User: How does this antibody Fv sit on its target, a growth inhibitor from Halobacteria?

Target sequence: MTYAQGSIVLVENPYAAGLRPVMIVSNPSRPYQGKQYTVAIVTTTERDEAIRLEADDLTEGAINVHPSFVNPWSVHEFEHTEIDRRVAQVSPDVIRAVANGIARYVEPSP

Starting design: VH: QVQLVQSGAEVKKPGSSVKVSCKASGGTFRNLAFSWVRQAPGQGLEWMGGIIAFDGKTNYAQKFQGRVTITADESTSTAYMELSSLRSEDTAVYYCARAVFIISSTSDGVHLGLDIWGQGTTVTVSS VL: QSALTQPASVSASPGQSITISCTGTSSDVGDDFIASWYQQHPGKAPKLLIFDDTERSSGVSHRFSGSKSGNTASLTISGLQAEDEADYYCASWRGSSAYVFGTGTKVTVL

Modelled complex:
Amino acid sequence: MTYAQGSIVLVENPYAAGLRPVMIVSNPSRPYQGKQYTVAIVTTTERDEAIRLEADDLTEGAINVHPSFVNPWSVHEFEHTEIDRRVAQVSPDVIRAVANGIARYVEPSP
Amino acid sequence: QVQLVQSGAEVKKPGSSVKVSCKASGGTFRNLAFSWVRQAPGQGLEWMGGIIAFDGKTNYAQKFQGRVTITADESTSTAYMELSSLRSEDTAVYYCARAVFIISSTSDGVHLGLDIWGQGTTVTVSS
Amino acid sequence: QSALTQPASVSASPGQSITISCTGTSSDVGDDFIASWYQQHPGKAPKLLIFDDTERSSGVSHRFSGSKSGNTASLTISGLQAEDEADYYCASWRGSSAYVFGTGTKVTVL
Repeated sequence: MTYAQGSIVLVENPYAAGLRPVMIVSNPSRPYQGKQYTVAIVTTTERDEAIRLEADDLTEGAINVHPSFVNPWSVHEFEHTEIDRRVAQVSPDVIRAVANGIARYVEPSP
Repeated sequence: QVQLVQSGAEVKKPGSSVKVSCKASGGTFRNLAFSWVRQAPGQGLEWMGGIIAFDGKTNYAQKFQGRVTITADESTSTAYMELSSLRSEDTAVYYCARAVFIISSTSDGVHLGLDIWGQGTTVTVSS
Repeated sequence: QSALTQPASVSASPGQSITISCTGTSSDVGDDFIASWYQQHPGKAPKLLIFDDTERSSGVSHRFSGSKSGNTASLTISGLQAEDEADYYCASWRGSSAYVFGTGTKVTVL
């Protein structure tokens, strides 16, 4: 099984016991997609630069997203075996917004 | 509003199985997760396990691993808990509840809240 | 045995305040212990009162407040009323393995 782009999945928290949410941002063209994933951090901390998640932004989900945010500057890699479970799927509009946010912070400086 | 309605009381003999249903209404079934919790007479609450409806992912308390099966049927909007090899100690009220994964506002860690409960199903195991 | 220990009973007169403790061991609940609190009247299903240590569930009176210090969570009921006579349970989720309820506390209004 491969987690789709836009899945919100739970991973081991690197700084504390327990799990935390991340959003899969990588698409099927990513090298090693399905074995590894590129993700963005999901948080309850509001920042102007983050992509806000509302309940209506989930096409499937059993997670409380109010208030929740995706940080497109906080990008990480996880192995498939490090993912505990999928708890939600975000809409195509959210995928697009997060991808645009990631690109903003990695594109060449003026 | 999501509502959870459970099947009626059951009387069972030791060694048999029971399957309790939990019908959800007032929401989108694929967006639900469920937990099953039991309470023996005069005793506290005991979590048995749960399921996420959209992919059928289950997890079980170690005490019940191998005896409990939790399923979800989207076509009927119903979750089920089946407990096998019943003993008199399994006499209890069995509750289903909607489980919501909650992102902690202080740590961003994930917690679970059971915010909507069924009315409970009494299962009596006697010989 | 439950990893979350509560006093068996607490009693007070109407209008007083009570506090119910919920204590885990560091090996059982860890540094990131996150508590929920449930109220149960006789013959009724439990009701979620508090989640995320301090957040009141929808429709819950401000007379109920939660707090946490270290591996001890607390539920405080101020302005105690007759209808607060019930059993109270704390609970915590330890990642993918188990949701654990505390031992339970019977509150008696004198």

Expert: Mostly through its heavy chain. Heavy-chain Phe101 lies against target Leu10, Ile63 and Val87, while heavy-chain Val110 covers target Leu19 to Pro21. Heavy-chain Arg30 and Asp108 form salt bridges with target Glu60 and Arg20, respectively. Numbering is sequential along each chain. All structures and binding effects here are computed, not measured.

User: What happens with heavy-chain Ile52 to Val and light-chain Asp32 to Asn?

Expert: The design is predicted to bind worse. The shorter valine loses isoleucine's packing against target Arg85, and the asparagine lets go of target Ala17. Either loss could matter.

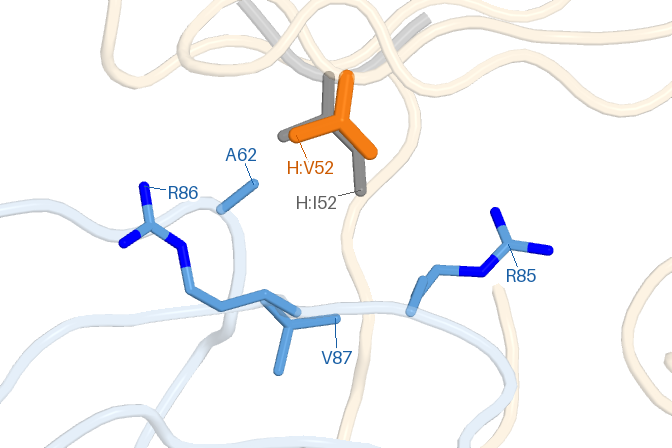
Heavy-chain Ile52 to Val near target Arg85, with the old side chain gray, the new one orange and target residues blue. Here and below, any dashes link polar atoms that lie close in one sampled model; only those that persist from model to model count as bonds in the text.

User: And heavy-chain Ile52 to Val, Gly109 to Leu and Gly113 to Ile?

Expert: The modelled interaction gets stronger, making this the current lead. Leucine rests against target Asn13 and Gly18, where glycine only grazed target Leu19. Neither other new residue makes steady contact, so the leucine's added surface is the likeliest contributor.

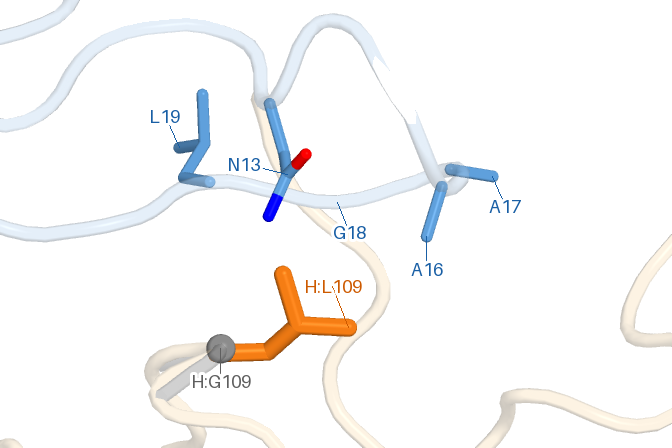
Heavy-chain Gly109 to Leu beside target Asn13 and Gly18.

User: What about heavy-chain Asp55 to Gly and Leu109 to Phe, with light-chain Gly95 to Thr?

Expert: This is expected to be a much weaker binder. Phenylalanine trades target Asn13 for Ala17 and Arg20, threonine also meets Ala17, and glycine drops a faint contact with target Arg86. Heavy-chain Phe101 and Val110 each lose a contact, suggesting that the added bulk displaces their loop.

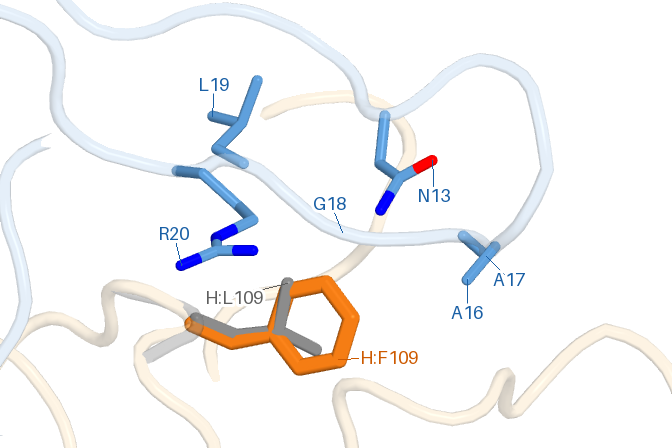
Heavy-chain Leu109 to Phe among target Asn13, Ala17, Gly18 and Arg20.

User: Heavy-chain Asn31 to Ala and Ser105 to Thr?

Expert: Predicted binding is about the same, and the current lead stays. Alanine gives up a hydrogen bond to the target's Gly61 backbone, apparently a dispensable one. Threonine, like serine, only brushes target Thr44.

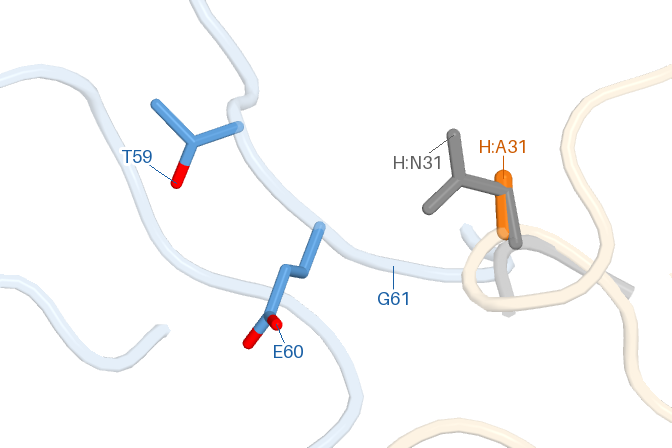
Heavy-chain Asn31 to Ala near target Glu60 and Gly61.

User: How about heavy-chain Asn31 to Lys and Ile102 to Val?

Expert: The pair is predicted to boost binding and joins the current lead. The longer lysine hydrogen-bonds to the target backbone at Leu58 instead of Gly61, which now meets heavy-chain Arg30 and Phe54. Valine eases away from target Asn64. The rearrangement around Gly61 may explain the gain, though neither mutation is tested alone.

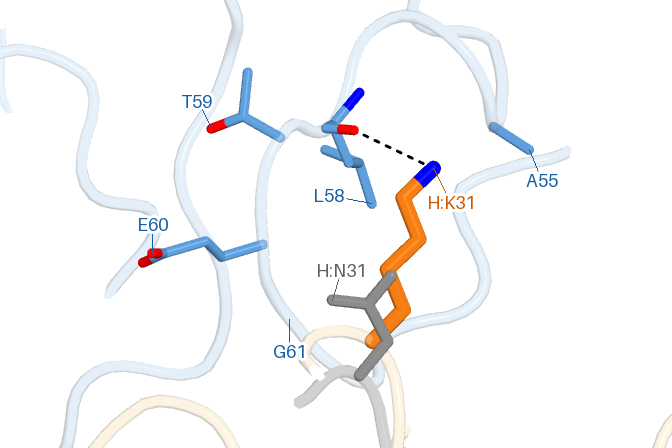
Heavy-chain Asn31 to Lys near target Leu58 and Gly61.

User: Heavy-chain Arg30 to Lys, Ser105 to Glu and Leu109 to Glu, plus light-chain Ser57 to Ala?

Expert: Together they are predicted to diminish binding. Lysine keeps the salt bridge to target Glu60, heavy-chain Glu105 gains packing against target Thr44, and the alanine makes no steady contact. Heavy-chain Glu109 loses target Asn13, so a charge may suit that spot less than leucine does.

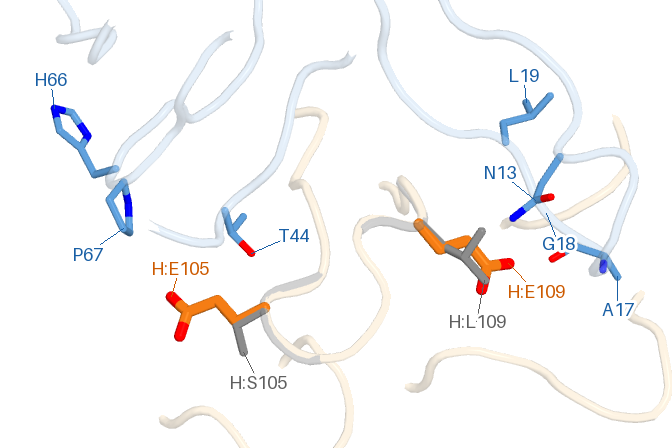
Heavy-chain Leu109 to Glu and Ser105 to Glu, with target Asn13, Gly18 and Thr44.

User: What do heavy-chain Leu32 to Met, Phe54 to His and Asn59 to Glu do?

Expert: The modelled interaction is essentially unchanged, so they are not kept. Histidine exchanges much of phenylalanine's packing for a hydrogen bond to target Arg86, and glutamate forms a salt bridge with target Arg85. Methionine, like leucine, only skims target Ala62. Polar gains may offset the lost packing.

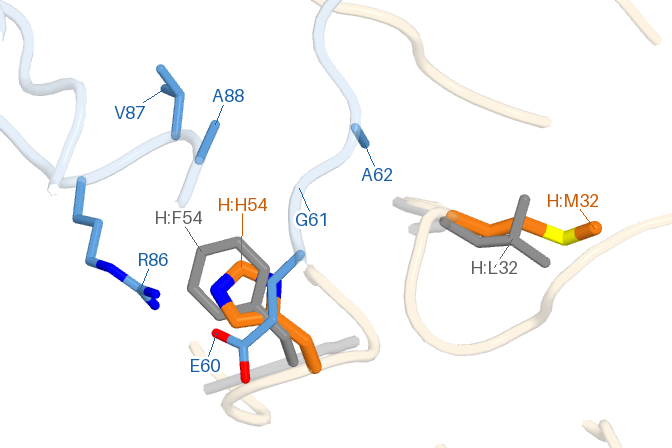
Heavy-chain Phe54 to His and Leu32 to Met, with target Glu60, Ala62 and Arg86.

User: And heavy-chain Thr58 to Ala and Asp108 to Gly, with light-chain Asp31 to Glu and Asp53 to Asn?

Expert: This design is predicted to bind better and becomes the current lead. Glycine surrenders the salt bridge to target Arg20 and hydrogen bonds to target Thr43 and Thr44, while the other three positions make no steady contact. Elsewhere, heavy-chain Lys31, Asp55 and Val102 gain packing against target Gly61, Arg86 and Val65, respectively. The contacts do not clearly explain the result; perhaps burying aspartate costs more than its bonds repay.

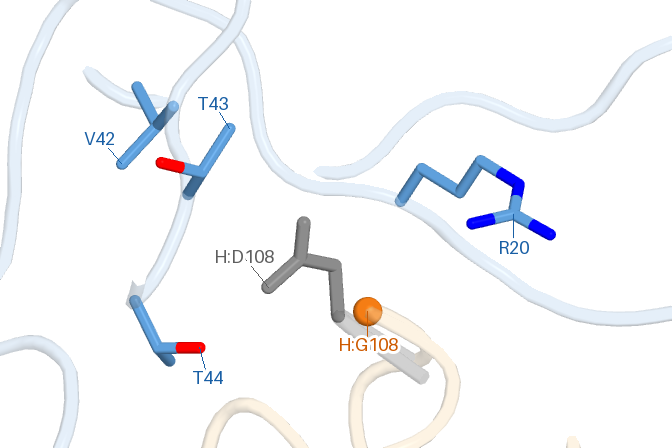
Heavy-chain Asp108 to Gly near target Arg20, Thr43 and Thr44.

User: Heavy-chain Asn59 to His, Leu109 to Gly and Ile113 to Met?

Expert: The modelled interaction gets weaker. Histidine adds a hydrogen bond to the target's Asp84 backbone and methionine stays peripheral, but glycine loses leucine's packing against target Gly18 and Arg20. That again suggests the leucine is useful.

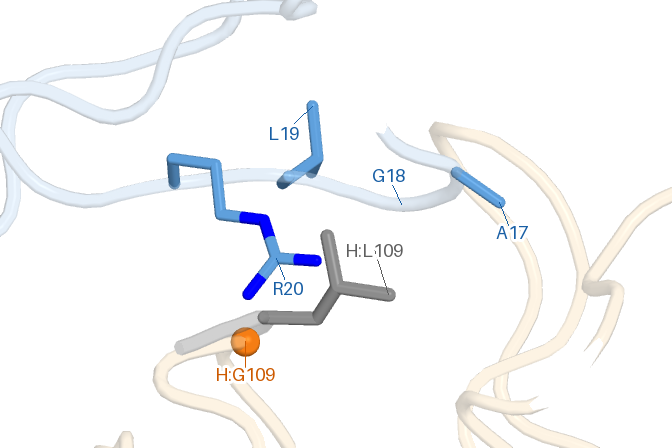
Heavy-chain Leu109 to Gly beside target Gly18 and Arg20.

User: What about heavy-chain Arg30 to Lys and Phe101 to Val?

Expert: A weaker binder is expected. Here lysine loses the salt bridge to target Glu60. Valine keeps the backbone hydrogen bond with target Asn64 and touches target Leu10 and Ile63, but falls short of Arg85 and Val87, which the ring reaches.

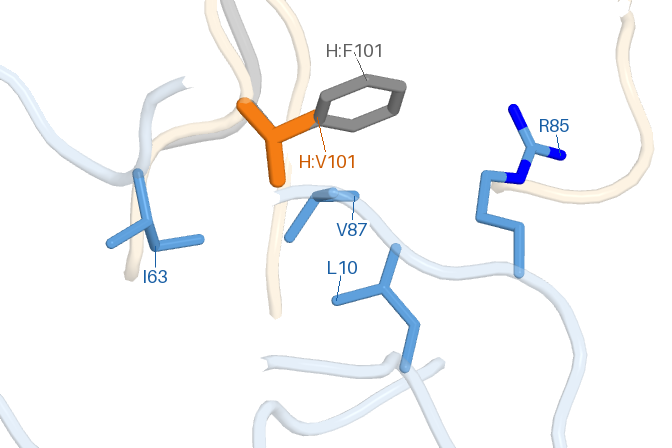
Heavy-chain Phe101 to Val among target Leu10, Ile63, Arg85 and Val87.

User: And heavy-chain Phe101 to Val with light-chain Glu55 to Thr?

Expert: That pairing is predicted to bind far worse. Valine sheds the same contacts, and threonine loses glutamate's hydrogen bond and packing with target His66. Weakening two separate patches may explain the size of the drop.

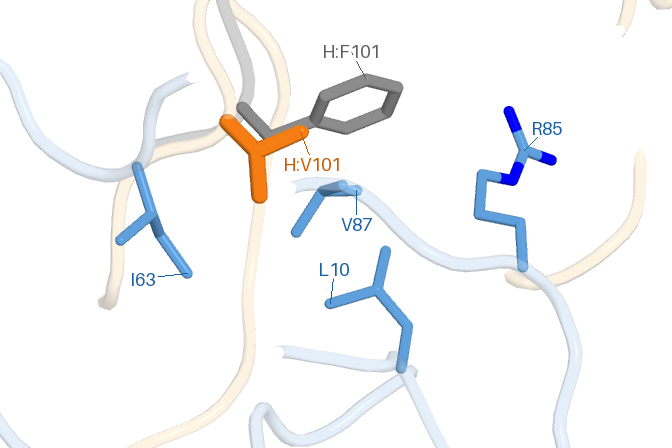
Heavy-chain Phe101 to Val, with target Leu10, Ile63, Arg85 and Val87.

User: Heavy-chain Phe54 to Trp, Phe101 to Tyr and Ser104 to Lys, plus light-chain Asp32 to Glu?

Expert: These are predicted to diminish binding sharply. Tryptophan and tyrosine add hydrogen bonds to target Arg86 and Arg85, respectively, but tryptophan loses target Glu60 and Ala88. The lysine and glutamate lose faint contacts. The larger rings may fit less well despite their new bonds.

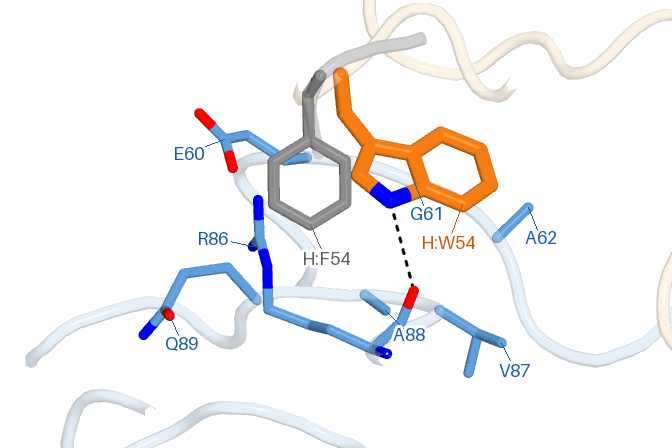
Heavy-chain Phe54 to Trp near target Glu60, Arg86 and Ala88.

User: How about heavy-chain Phe54 to Tyr, Lys57 to His, Gly108 to Glu and Val110 to Met?

Expert: The modelled interaction gets much weaker. Tyrosine loses target Val87 but hydrogen-bonds to Ala88, histidine reaches target Met1, glutamate bonds to target Thr43 through Thr45, and methionine adds target Ile63. Meanwhile, heavy-chain Ile103 loses its backbone hydrogen bond to target Asn64. Crowding or the returning negative charge could outweigh the gains.

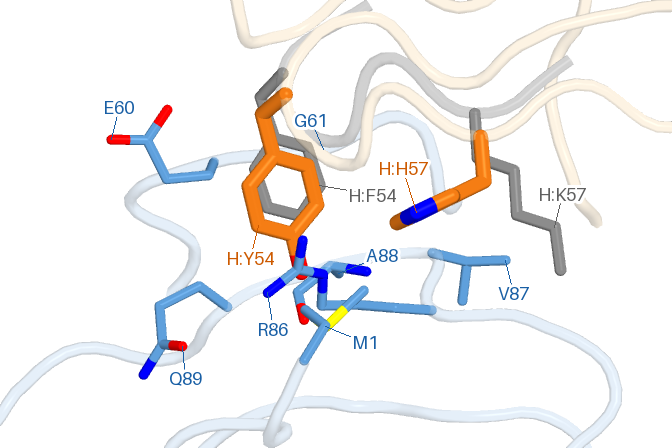
Heavy-chain Phe54 to Tyr and Lys57 to His, with target Met1, Val87 and Ala88.

User: Heavy-chain Arg30 to Lys, Phe101 to Ala and Val110 to Ile, with light-chain Asp32 to Gln?

Expert: This is expected to be a far weaker binder. Alanine keeps the backbone bond but none of the ring's packing, plausibly the main cost. Lysine loses target Glu60 and isoleucine loses target Arg20, while glutamine settles against target Ala17.

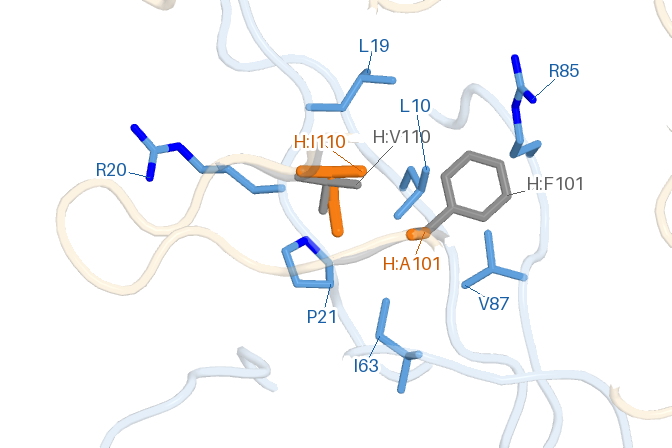
Heavy-chain Val110 to Ile and Phe101 to Ala, with target Leu10, Arg20 and Val87.

User: And heavy-chain Arg30 to Lys and Ser105 to Ala, with light-chain Glu31 to Asp and Arg94 to Leu?

Expert: The design is predicted to bind much worse. Lysine retains arginine's contacts, alanine still brushes target Thr44, aspartate makes no steady contact, and leucine loses only glancing contacts with target Ala17 and Gly18. These small changes do not explain the drop.

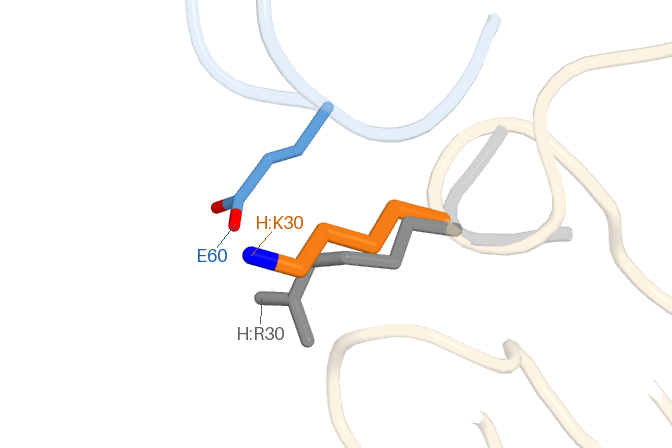
Heavy-chain Arg30 to Lys beside target Glu60.

User: Which design is best overall?

Expert: The current lead, predicted to bind far better than the start. It carries heavy-chain Lys31, Val52, Ala58, Val102, Gly108, Leu109 and Ile113, with light-chain Glu31 and Asn53.

Final design: VH: QVQLVQSGAEVKKPGSSVKVSCKASGGTFRKLAFSWVRQAPGQGLEWMGGIVAFDGKANYAQKFQGRVTITADESTSTAYMELSSLRSEDTAVYYCARAVFVISSTSGLVHLILDIWGQGTTVTVSS VL: QSALTQPASVSASPGQSITISCTGTSSDVGEDFIASWYQQHPGKAPKLLIFDNTERSSGVSHRFSGSKSGNTASLTISGLQAEDEADYYCASWRGSSAYVFGTGTKVTVL

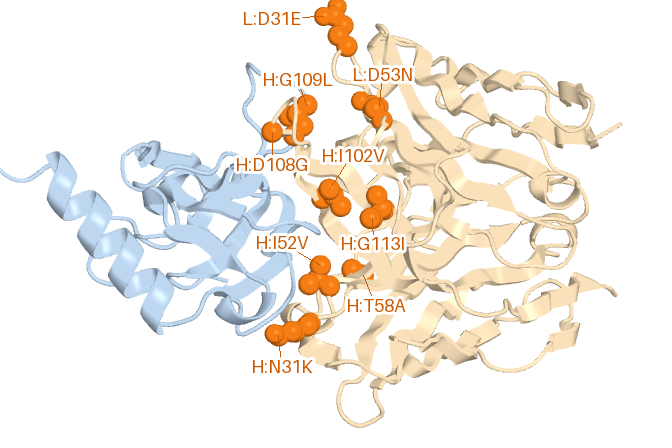
The final complex, with the target pale blue, the binder pale orange and mutated side chains as orange spheres.

User: What does this target want from a binder?

Expert: The predictions favor a hydrophobic heavy-chain loop held by backbone hydrogen bonds to target Asn64 and Leu19. Its Phe101 covers target Leu10, Arg85 and Val87, its Ile103 and Val110 meet target Pro21, and its Leu109 rests on target Gly18 and Arg20.

Around that core, they favor heavy-chain Phe54 across target Gly61 and Val87, heavy-chain Arg30 and Asp55 paired with target Glu60 and Arg86, heavy-chain Lys31 reaching target Leu58, and light-chain Glu55 at target His66.

On the heavy chain, they argue against shrinking Phe101, enlarging Phe54, replacing Leu109 or Arg30, and returning an acid to position 108, although each of those mutations comes with others. Extra hydrogen bonds alone are a poor guide to predicted binding.